Our target is a family 2 glycosyltransferase protein from Bacteroidales, perhaps just one domain of it; enzymes of this family transfer sugars from activated donors. Its sequence is: MDNFGLVSIITPSYNSSSFIAETIESILSQTYLNWELLITDDCSTDRSVEIIERYIQRDSRIKLFRLEKNCGAGVCRNRSISEAKGRFIAFCDSDDRWRPEKLDAKLTMRNRRMLSSKIYRNTIY

Where does a binder sit on it? The site combines a helix carrying Arg77, Asn78, Ile81 and Ser82, two strand residues, Ile89 and Phe91, and loops that include Arg112, Lys118 and the stretch from Tyr120 to Ile124. So it offers a greasy patch, several positive charges and a tyrosine.

The binder is a 73-residue minibinder, and this is the starting sequence: MRLNIATLIARIIDAARESPDQEEAEDAAENAIDLYQKFKSDAMTEEERRDIERRLRELKAELEERRRRRRRQ

The two are predicted to dock like this:
């Protein structure tokens, strides 16, 4: 498995207690290991933050940023983007479920193109 | 210098403009368009939307002109 560099995964969360565990598990199951998961929570009122914090205890690649009031998914995404350290940015909604090979497949396809070019960094979408 | 969705899109546009490989430049342009269409109603200001739209129009024109010059050769 090639190491293409760090992928920053951008995930907004608002009242996502029904979905967020499955979403995080799909990211934990990725065959590509060099990622950080940057979750910004939009002042949820359900168990979302509690669930996310349990995952943080299990894996230091997962980070949580909490807004003090509900501001919308775009503000959450921008907050996570502002914290990103990855060579690549990927977007994952709080109710998405990624196949285990998602990141590997995306990066492998991009790498074949990059063997012919050195154009850009910070994007996989 | 703060990274956000608008500056991320602008970076992709700049990379497309700087690419000498026509296919990669066009792929990057499509990526920028897709991101813009997906997120333009998110926390992007009206000024940011107008700036990105202008940049995309200019990029499209530049890539089409590059394609025409390659055909003449």
């Amino acid at each position: 498995m090639d190491n293409f560099g760090l992928v920053s995964i951008i995930t907004p969360s608002y009242n996502s207690s029904s979905f967020i565990a499955e979403t995080i598990e799909s990211i934990l199951s990725q065959t590509y290991l060099n990622w950080e998961l940057l979750i910004t929570d939009d002042c949820s009122t359900d168990r979302s933050v509690e669930i996310i914090e349990r995952y943080i205890q299990r894996d230091s690649r997962i980070k949580l940023f909490r807004l003090e009031k509900n501001c919308g998914a775009g503000v959450c995404r921008n907050r996570s983007i502002s914290e990103a350290k990855g060579r690549f940015i990927a977007f994952c909604d709080s109710d998405d479920r990624w196949r285990p090979e998602k990141l590997d497949a995306k990066l492998t396809m991009r790498n074949r193109r990059m063997l012919s070019s050195k154009i850009y960094r910070n994007t996989i979408y | 210098m703060r990274l956000n969705i608008a500056t991320l899109i602008a970076r992709i546009i700049d990379a497309a403009r700087e690419s000498p490989d026509q296919e990669e430049a066009e792929d990057a342009a499509e990526n920028a368009i897709d991101l813009y269409q997906k997120f333009k109603s998110d926390a992007m200001t009206e000024e940011e939307r107008r700036d990105i739209e202008r940049r995309l129009r200019e990029l499209k024109a530049e890539l089409e002109e590059r394609r025409r010059r390659r055909r003449r050769q």

How does it hold on? In the model, binder Leu3, Ile5, Leu8, Leu35 and Phe39 cover the greasy patch, Asp42 forms a salt bridge with target Arg77, and Asp27 forms one with target Arg113. The backbones of binder Ile5 and Ala43 hydrogen-bond to target Asn78. All structures and all changes in binding here are computed; none has been measured.

What happens with A16Q + D21S + L35I + F39R? Binder Ala16 and Asp21 touch nothing steadily, Leu35 lies on target Phe91, and Phe39 covers target Arg77 and Phe91. The mutant is predicted to be strongly harmful, so the parent sequence stands. Ile35 keeps Phe91, but Arg39 loses it and sits beside Arg77. Two positive charges side by side probably repel, a plausible part of the loss.

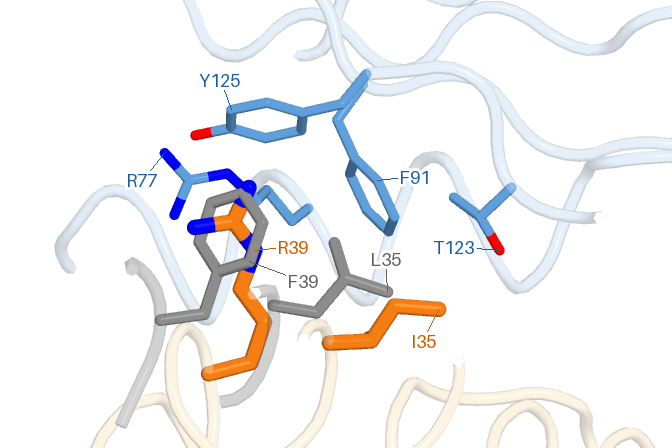
Close-up of F39R and L35I, with the old side chains gray, the new ones orange, and target residues Arg77, Phe91, Thr123 and Tyr125 blue. Dashes in these pictures mark polar contacts in a single prediction; the text goes by what most predictions agree on, which may be fewer bonds.

Can helix 2 of the binder take A28L + K38E? Neither Ala28 nor Lys38 has a steady contact to give up. Predicted binding is essentially unchanged, and the parent sequence stays. Leu28 still finds no partner, and Glu38 only grazes target Lys118. The binder shifts a little, bringing its Arg11 to Asn122 and its Ile12 to Tyr120, yet these contacts bring no predicted gain.

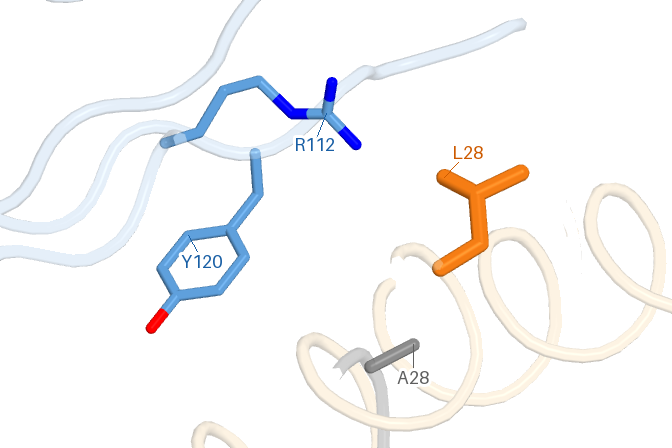
Close-up of A28L, with target residues Arg112 and Tyr120.

What if we try F39Y + D42H? Phe39 rests on target Arg77 and Phe91, while Asp42 touches Gly74 and pairs with Arg77. This is a much poorer predicted binder, and the parent sequence is kept. Tyr39 holds both of its predecessor's contacts, whereas His42 merely brushes Gly74 and Arg77. The likelier culprit is the lost negative charge opposite Arg77, though the two substitutions are not separated.

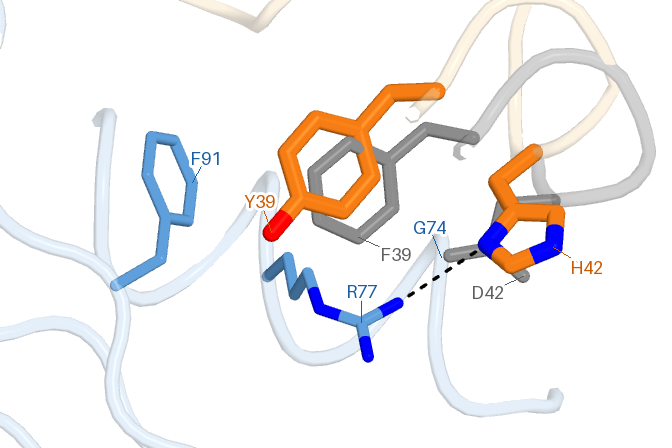
Close-up of F39Y and D42H, with target residues Gly74, Arg77 and Phe91.

Does the interface accept threonine twice, as N4T + L35T? Asn4 packs against target Asn78, and Leu35 against Phe91. Together the substitutions are computed to be favorable, and this mutant becomes the parent sequence. Thr4 has only light contact with Asn78 and Ile81, Thr35 meets Tyr120 instead of Phe91, and binder Ile5 now reaches Arg77. The contacts do not clearly explain the gain, since some are lost as others form.

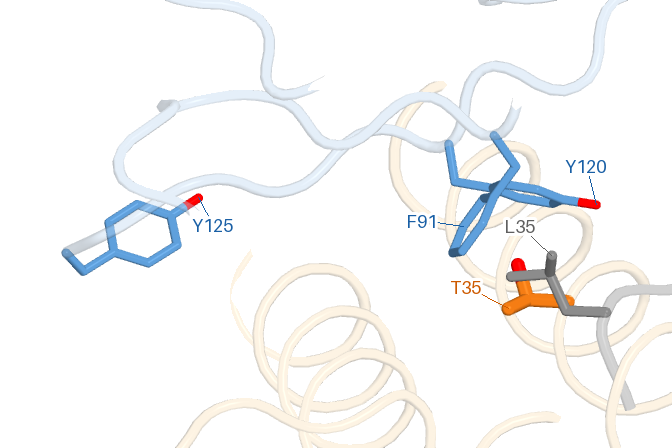
Close-up of L35T, with target residues Phe91, Tyr120 and Tyr125.

And L3M + R11N + A15G + T35V? Leu3 packs on target Ile81, Arg11 lightly touches Asn122, Thr123 and Ile124, Ala15 has no steady contact, and Thr35 sits on Tyr120. The set is predicted to be harmless, no better and no worse, so nothing is carried forward. Met3 keeps Ile81 and adds Asn122, Asn11 grazes Asn122 alone, and Val35 stays on Tyr120. One greasy side chain replacing another at position 3 probably preserves much of what was there.

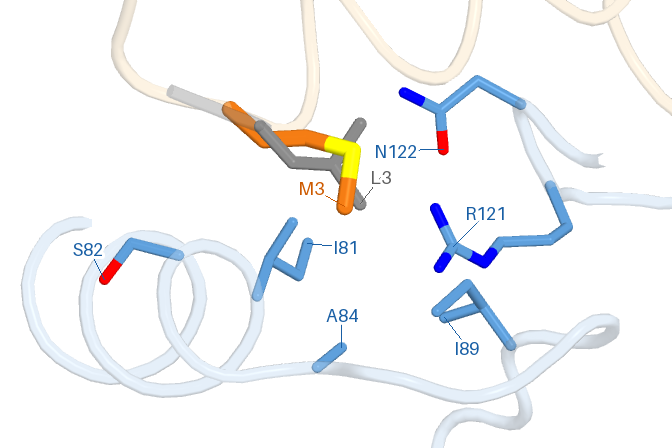
Close-up of L3M, with target residues Ile81, Ser82, Ala84, Ile89, Arg121 and Asn122.

How does the design respond to R2N + T4L + I12Y? Arg2 packs against target Ser82, Thr4 grazes Asn78 and Ile81, and Ile12 grazes Arg121. There is a large predicted loss, and the parent sequence remains. The model no longer places this mutant dependably on the target, so no new contacts can be read and no single substitution can be blamed.

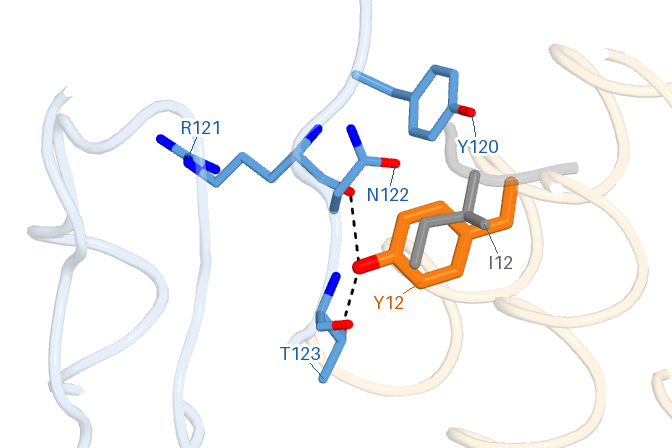
Close-up of I12Y, with target residues Tyr120, Arg121, Asn122 and Thr123.

What of L3I + A15Y + D27N + D42Y? Leu3 covers target Ile81, Ala15 is free of steady contacts, Asp27 lies near Arg110, Asn111 and Arg112, and Asp42 lies near Ala73, Gly74, Val75 and Arg77. Predicted binding is severely reduced; the parent sequence stays. Here too the modelled placement is unreliable. Two negative charges have gone from beside target arginines, which may contribute, but the contacts cannot confirm it.

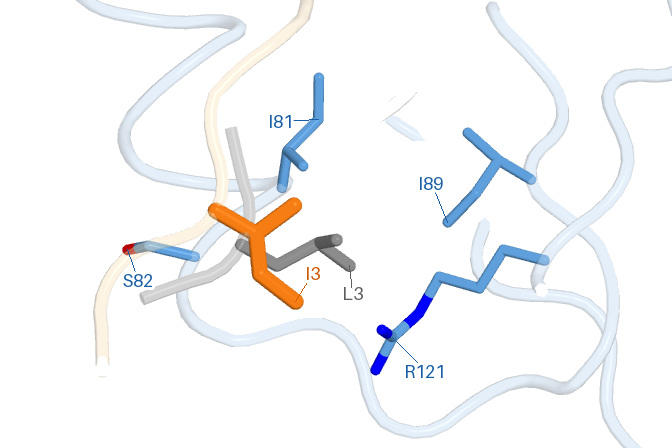
Close-up of L3I, with target residues Ile81, Ser82, Ile89 and Arg121.

Would isoleucine serve at three positions, as L8I + K38I + D42I? Leu8 touches target Ile81, Ile89, Phe91 and Asn122, Lys38 brushes Tyr120, and Asp42 is again close to Arg77. The mutant is computed to be highly unfavorable, and we keep the parent sequence. Its placement is too uncertain to show new contacts. Ile42 cannot offer Arg77 a negative charge, which is one possible reason among three changes.

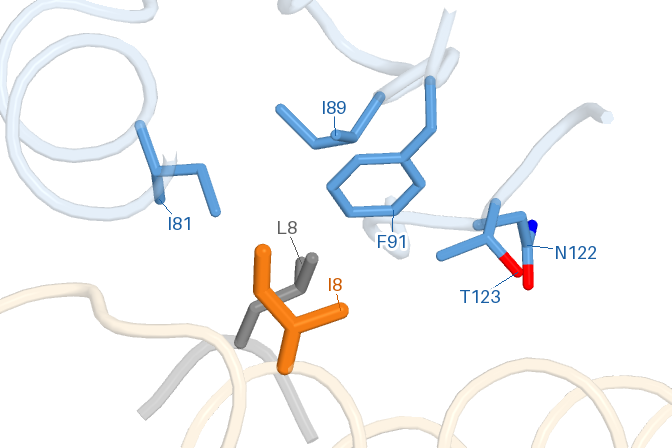
Close-up of L8I, with target residues Ile81, Ile89, Phe91, Asn122 and Thr123.

What does L8F + I12L + T35V do? Leu8 covers that same greasy patch, Ile12 grazes target Arg121, and Thr35 packs on Tyr120. It is a better predicted binder, and all three substitutions enter the parent sequence. Phe8 keeps every contact of Leu8 and adds Tyr120; Val35 touches both Phe91 and Tyr120; Leu12 still only grazes Arg121. In the shifted pose, binder Glu23 pairs with Arg113 and Asp34 hydrogen-bonds to Tyr120. Greater greasy coverage probably helps, though the credit is shared.

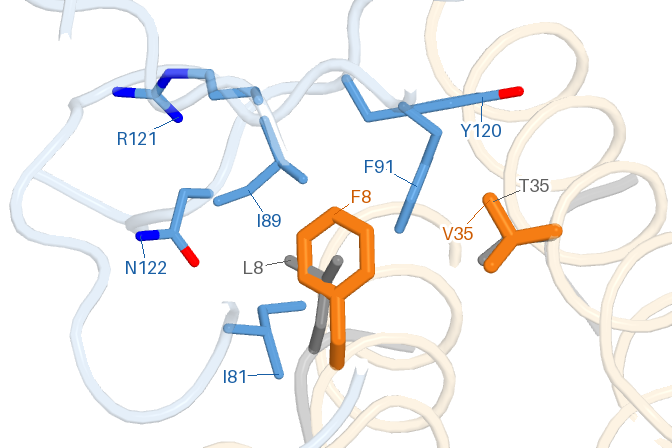
Close-up of L8F and T35V, with target residues Ile81, Ile89, Phe91, Tyr120, Arg121 and Asn122.

Can position 8 be made smaller, in L3V + F8V + D34L? Leu3 packs on target Ile81, Phe8 spans Ile81, Ile89, Phe91, Tyr120 and Asn122, and Asp34 hydrogen-bonds to Tyr120. The result is a heavy predicted loss, so the parent sequence is retained. Val3 and Val8 both reach Ile81, but Val8 loses its other partners, and Leu34 merely grazes Tyr125. Binder Lys38 gains a salt bridge with Asp93, evidently not enough. Valine is probably too small to span the patch from position 8.

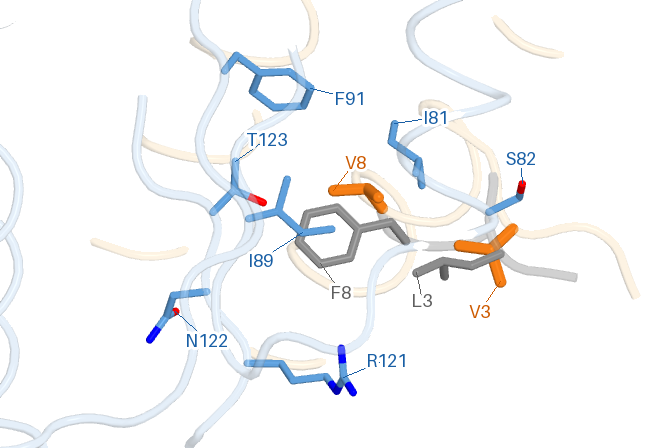
Close-up of F8V and L3V, with target residues Ile81, Ser82, Ile89, Phe91, Arg121, Asn122 and Thr123.

What about A28L + E53A + L59A? None of the three original residues touches the target steadily, and positions 53 and 59 are on helix 3. Predicted binding holds level, and the parent sequence does not change. Leu28 lightly touches target Arg121, while the helix 3 positions remain without contacts. Elsewhere, binder Glu24 gains a salt bridge with Arg121 as Glu23 loses its own with Arg113. That exchange of one charge pair for another may be why little changes.

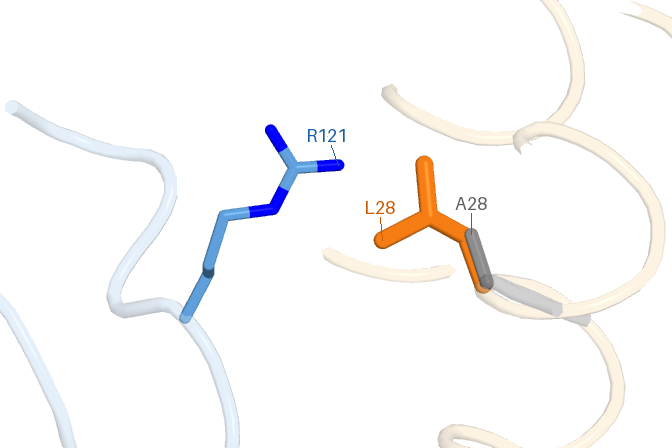
Close-up of A28L, with target residue Arg121.

And if A28L comes with other partners, as R11N + A28L + N31S + K38Q? Arg11 hydrogen-bonds to target Asn122, Ala28 has no steady contact, Asn31 packs on Tyr120, and Lys38 brushes it. There is a predicted gain, and this mutant becomes the parent sequence. The backbone of Asn11 now bonds to Thr123, Leu28 packs on Arg121, Ser31 stays on Tyr120, and Gln38 hydrogen-bonds to Tyr120. Glu24 again pairs with Arg121 while Glu23 lets go of Arg113, as in the neutral A28L mutant, so that swap alone is a weak explanation. The new polar contact from Gln38 may help.

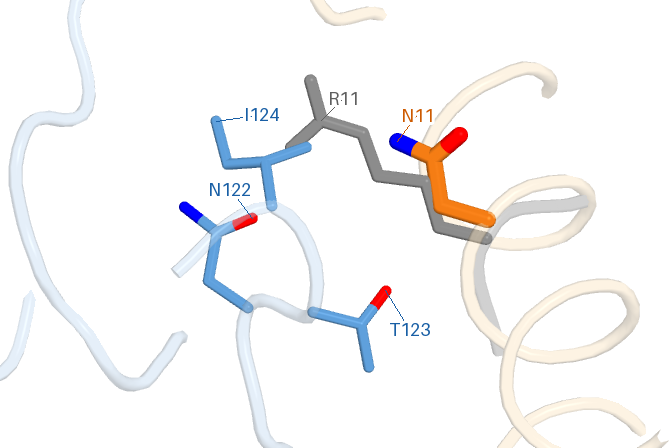
Close-up of R11N, with target residues Asn122, Thr123 and Ile124.

How does R2Y + A15Q + E24G + D34Y fare? Arg2 packs on target Ser82, Ala15 on Thr123, Glu24 pairs with Arg121, and Asp34 both pairs with Lys118 and hydrogen-bonds to Tyr120. This is a poorer predicted binder, and the parent sequence stays. Tyr2 and Gln15 make only faint contacts, with Ser82 and Arg121; Gly24 and Tyr34 make none that last. Removing two negative charges that face positive ones is the probable reason.

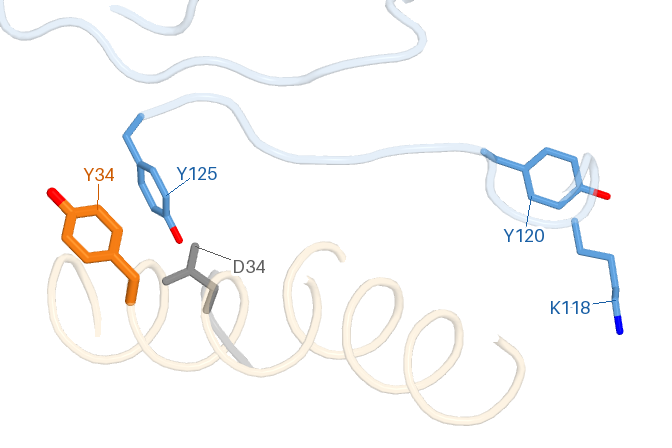
Close-up of D34Y, with target residues Lys118, Tyr120 and Tyr125.

Can position 3 carry a charge, in L3D + D34Q? Leu3 packs on target Ile81 and shares a backbone hydrogen bond with Ser82; Asp34 has its contacts with Lys118 and Tyr120. The pair is predicted to be very harmful, and neither is kept. Asp3 moves to Ile124, and Gln34 only skims Leu115, Ser116 and Tyr120. A charged side chain is a poor substitute for leucine beside Ile81, and a neutral one cannot pair with Lys118; either could matter.

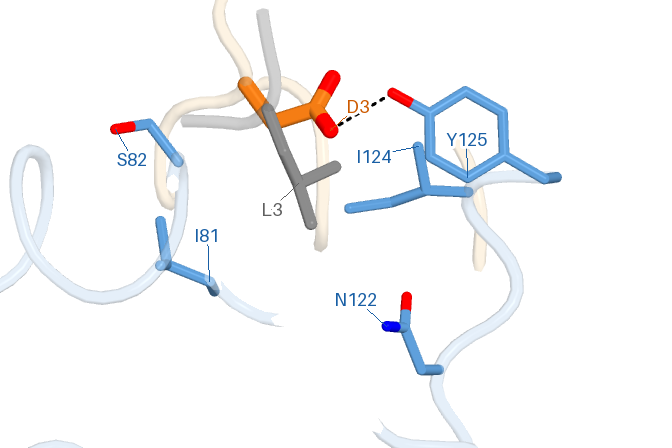
Close-up of L3D, with target residues Ile81, Ser82, Asn122, Ile124 and Tyr125.

Does L3D behave differently in L3D + L28R + D34P? Leu3 and Asp34 have the partners just described, and Leu28 packs on target Arg121. Predicted binding again falls sharply, leaving the parent sequence in place. This time Asp3 forms a salt bridge with Arg121 and Arg28 packs on Tyr120, but Pro34 has no steady contact, and Glu24 loses its pairing with Arg121. One new charge pair apparently does not repay the lost greasy and polar contacts.

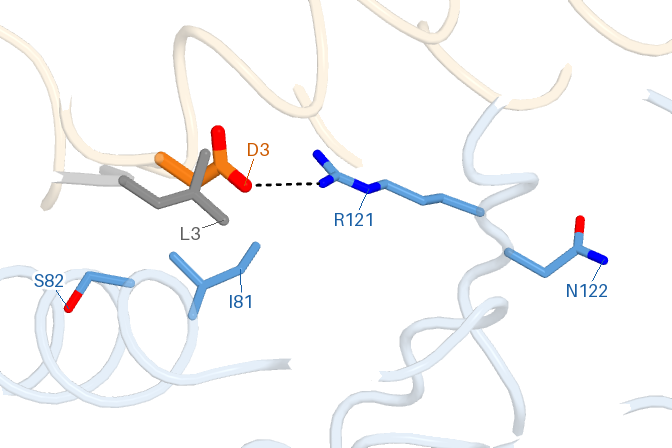
Close-up of L3D, with target residues Ile81, Ser82, Arg121 and Asn122.

What follows from F8P + L12T? Phe8 covers target Ile81, Ile89, Phe91, Tyr120 and Arg121, while Leu12 grazes Arg121 and Thr123. The two are computed to be strongly unfavorable, and the parent sequence holds. Pro8 keeps Ile81 and finds Asn122 and Ile124, but gives up Ile89, Phe91 and Tyr120. Thr12 packs on Thr123 and its side chain hydrogen-bonds to the backbone of Ile124. Losing the large aromatic ring from the greasy patch probably outweighs that gain.

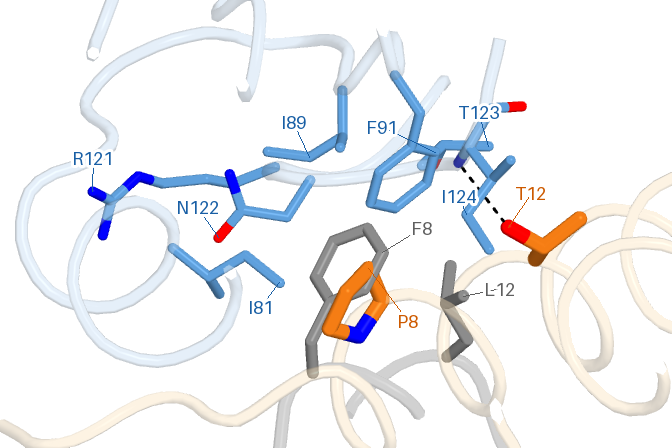
Close-up of F8P and L12T, with target residues Ile81, Ile89, Phe91, Arg121, Asn122, Thr123 and Ile124.

And R2K + L12V + F39L + D42M? Arg2 packs on target Ser82, Leu12 makes light contacts, Phe39 covers Arg77 and Phe91, and Asp42 touches Gly74 and pairs with Arg77. A large predicted loss results, and the parent sequence is unchanged. Lys2 has no steady contact, Val12 packs on Thr123, Leu39 keeps both of Phe39's partners, and Met42 barely reaches Gly74 and Arg77. The missing charge at position 42 is again a reasonable suspect.

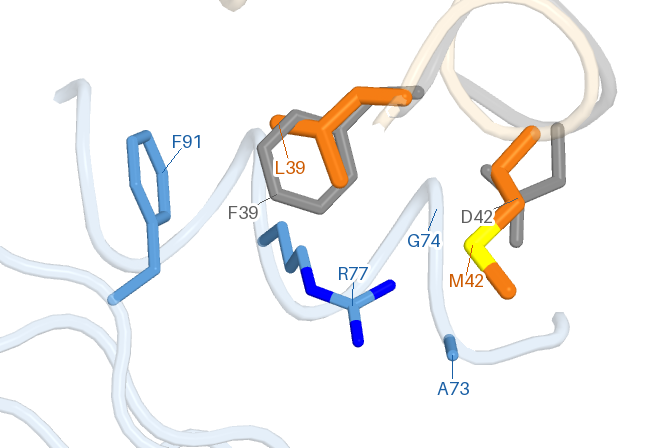
Close-up of D42M and F39L, with target residues Ala73, Gly74, Arg77 and Phe91.

So which sequence comes out best? It is the R11N + A28L + N31S + K38Q mutant, which also carries N4T, L8F, I12L and L35V relative to the start, and it is a far better predicted binder than that start: MRLTIATFIANLIDAARESPDQEEAEDLAESAIDVYQQFKSDAMTEEERRDIERRLRELKAELEERRRRRRRQ

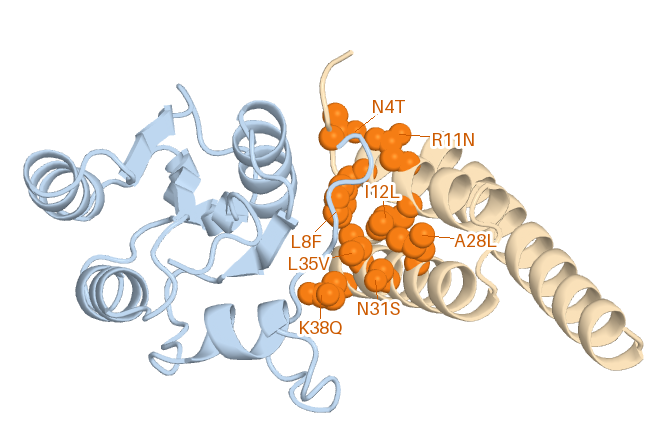
The whole final complex, with the target pale blue, the binder pale orange, and the side chains that differ from the start shown as orange spheres.

What, then, does this target want from a binder? The predictions favor a greasy core. At position 8, phenylalanine covers Ile81, Ile89 and Phe91, and the sets with isoleucine, valine or proline there all lose. Position 3 favors leucine against Ile81; methionine appears in a neutral set, while isoleucine, valine and aspartate appear only in losing ones. Position 39 favors phenylalanine, since sets with arginine, tyrosine or leucine all fail, although the latter two keep its contacts. Position 35 is more forgiving, with valine in the best design.

Around that core, the predictions favor negative charge facing positive. Asp42 opposite Arg77 and Asp34 near Lys118 and Tyr120 are lost only in mutants that do worse, and Glu24 opposite Arg121 follows the same pattern in its single test. Gln38 suits Tyr120 in the best design. Arg2 is also best left alone, as every set that replaces it loses.

What should be avoided? Positive charge beside Arg77, small or kinked residues at position 8, and a charge at position 3. Most of these substitutions came in groups, so each lesson is a strong hint about a position, not proof.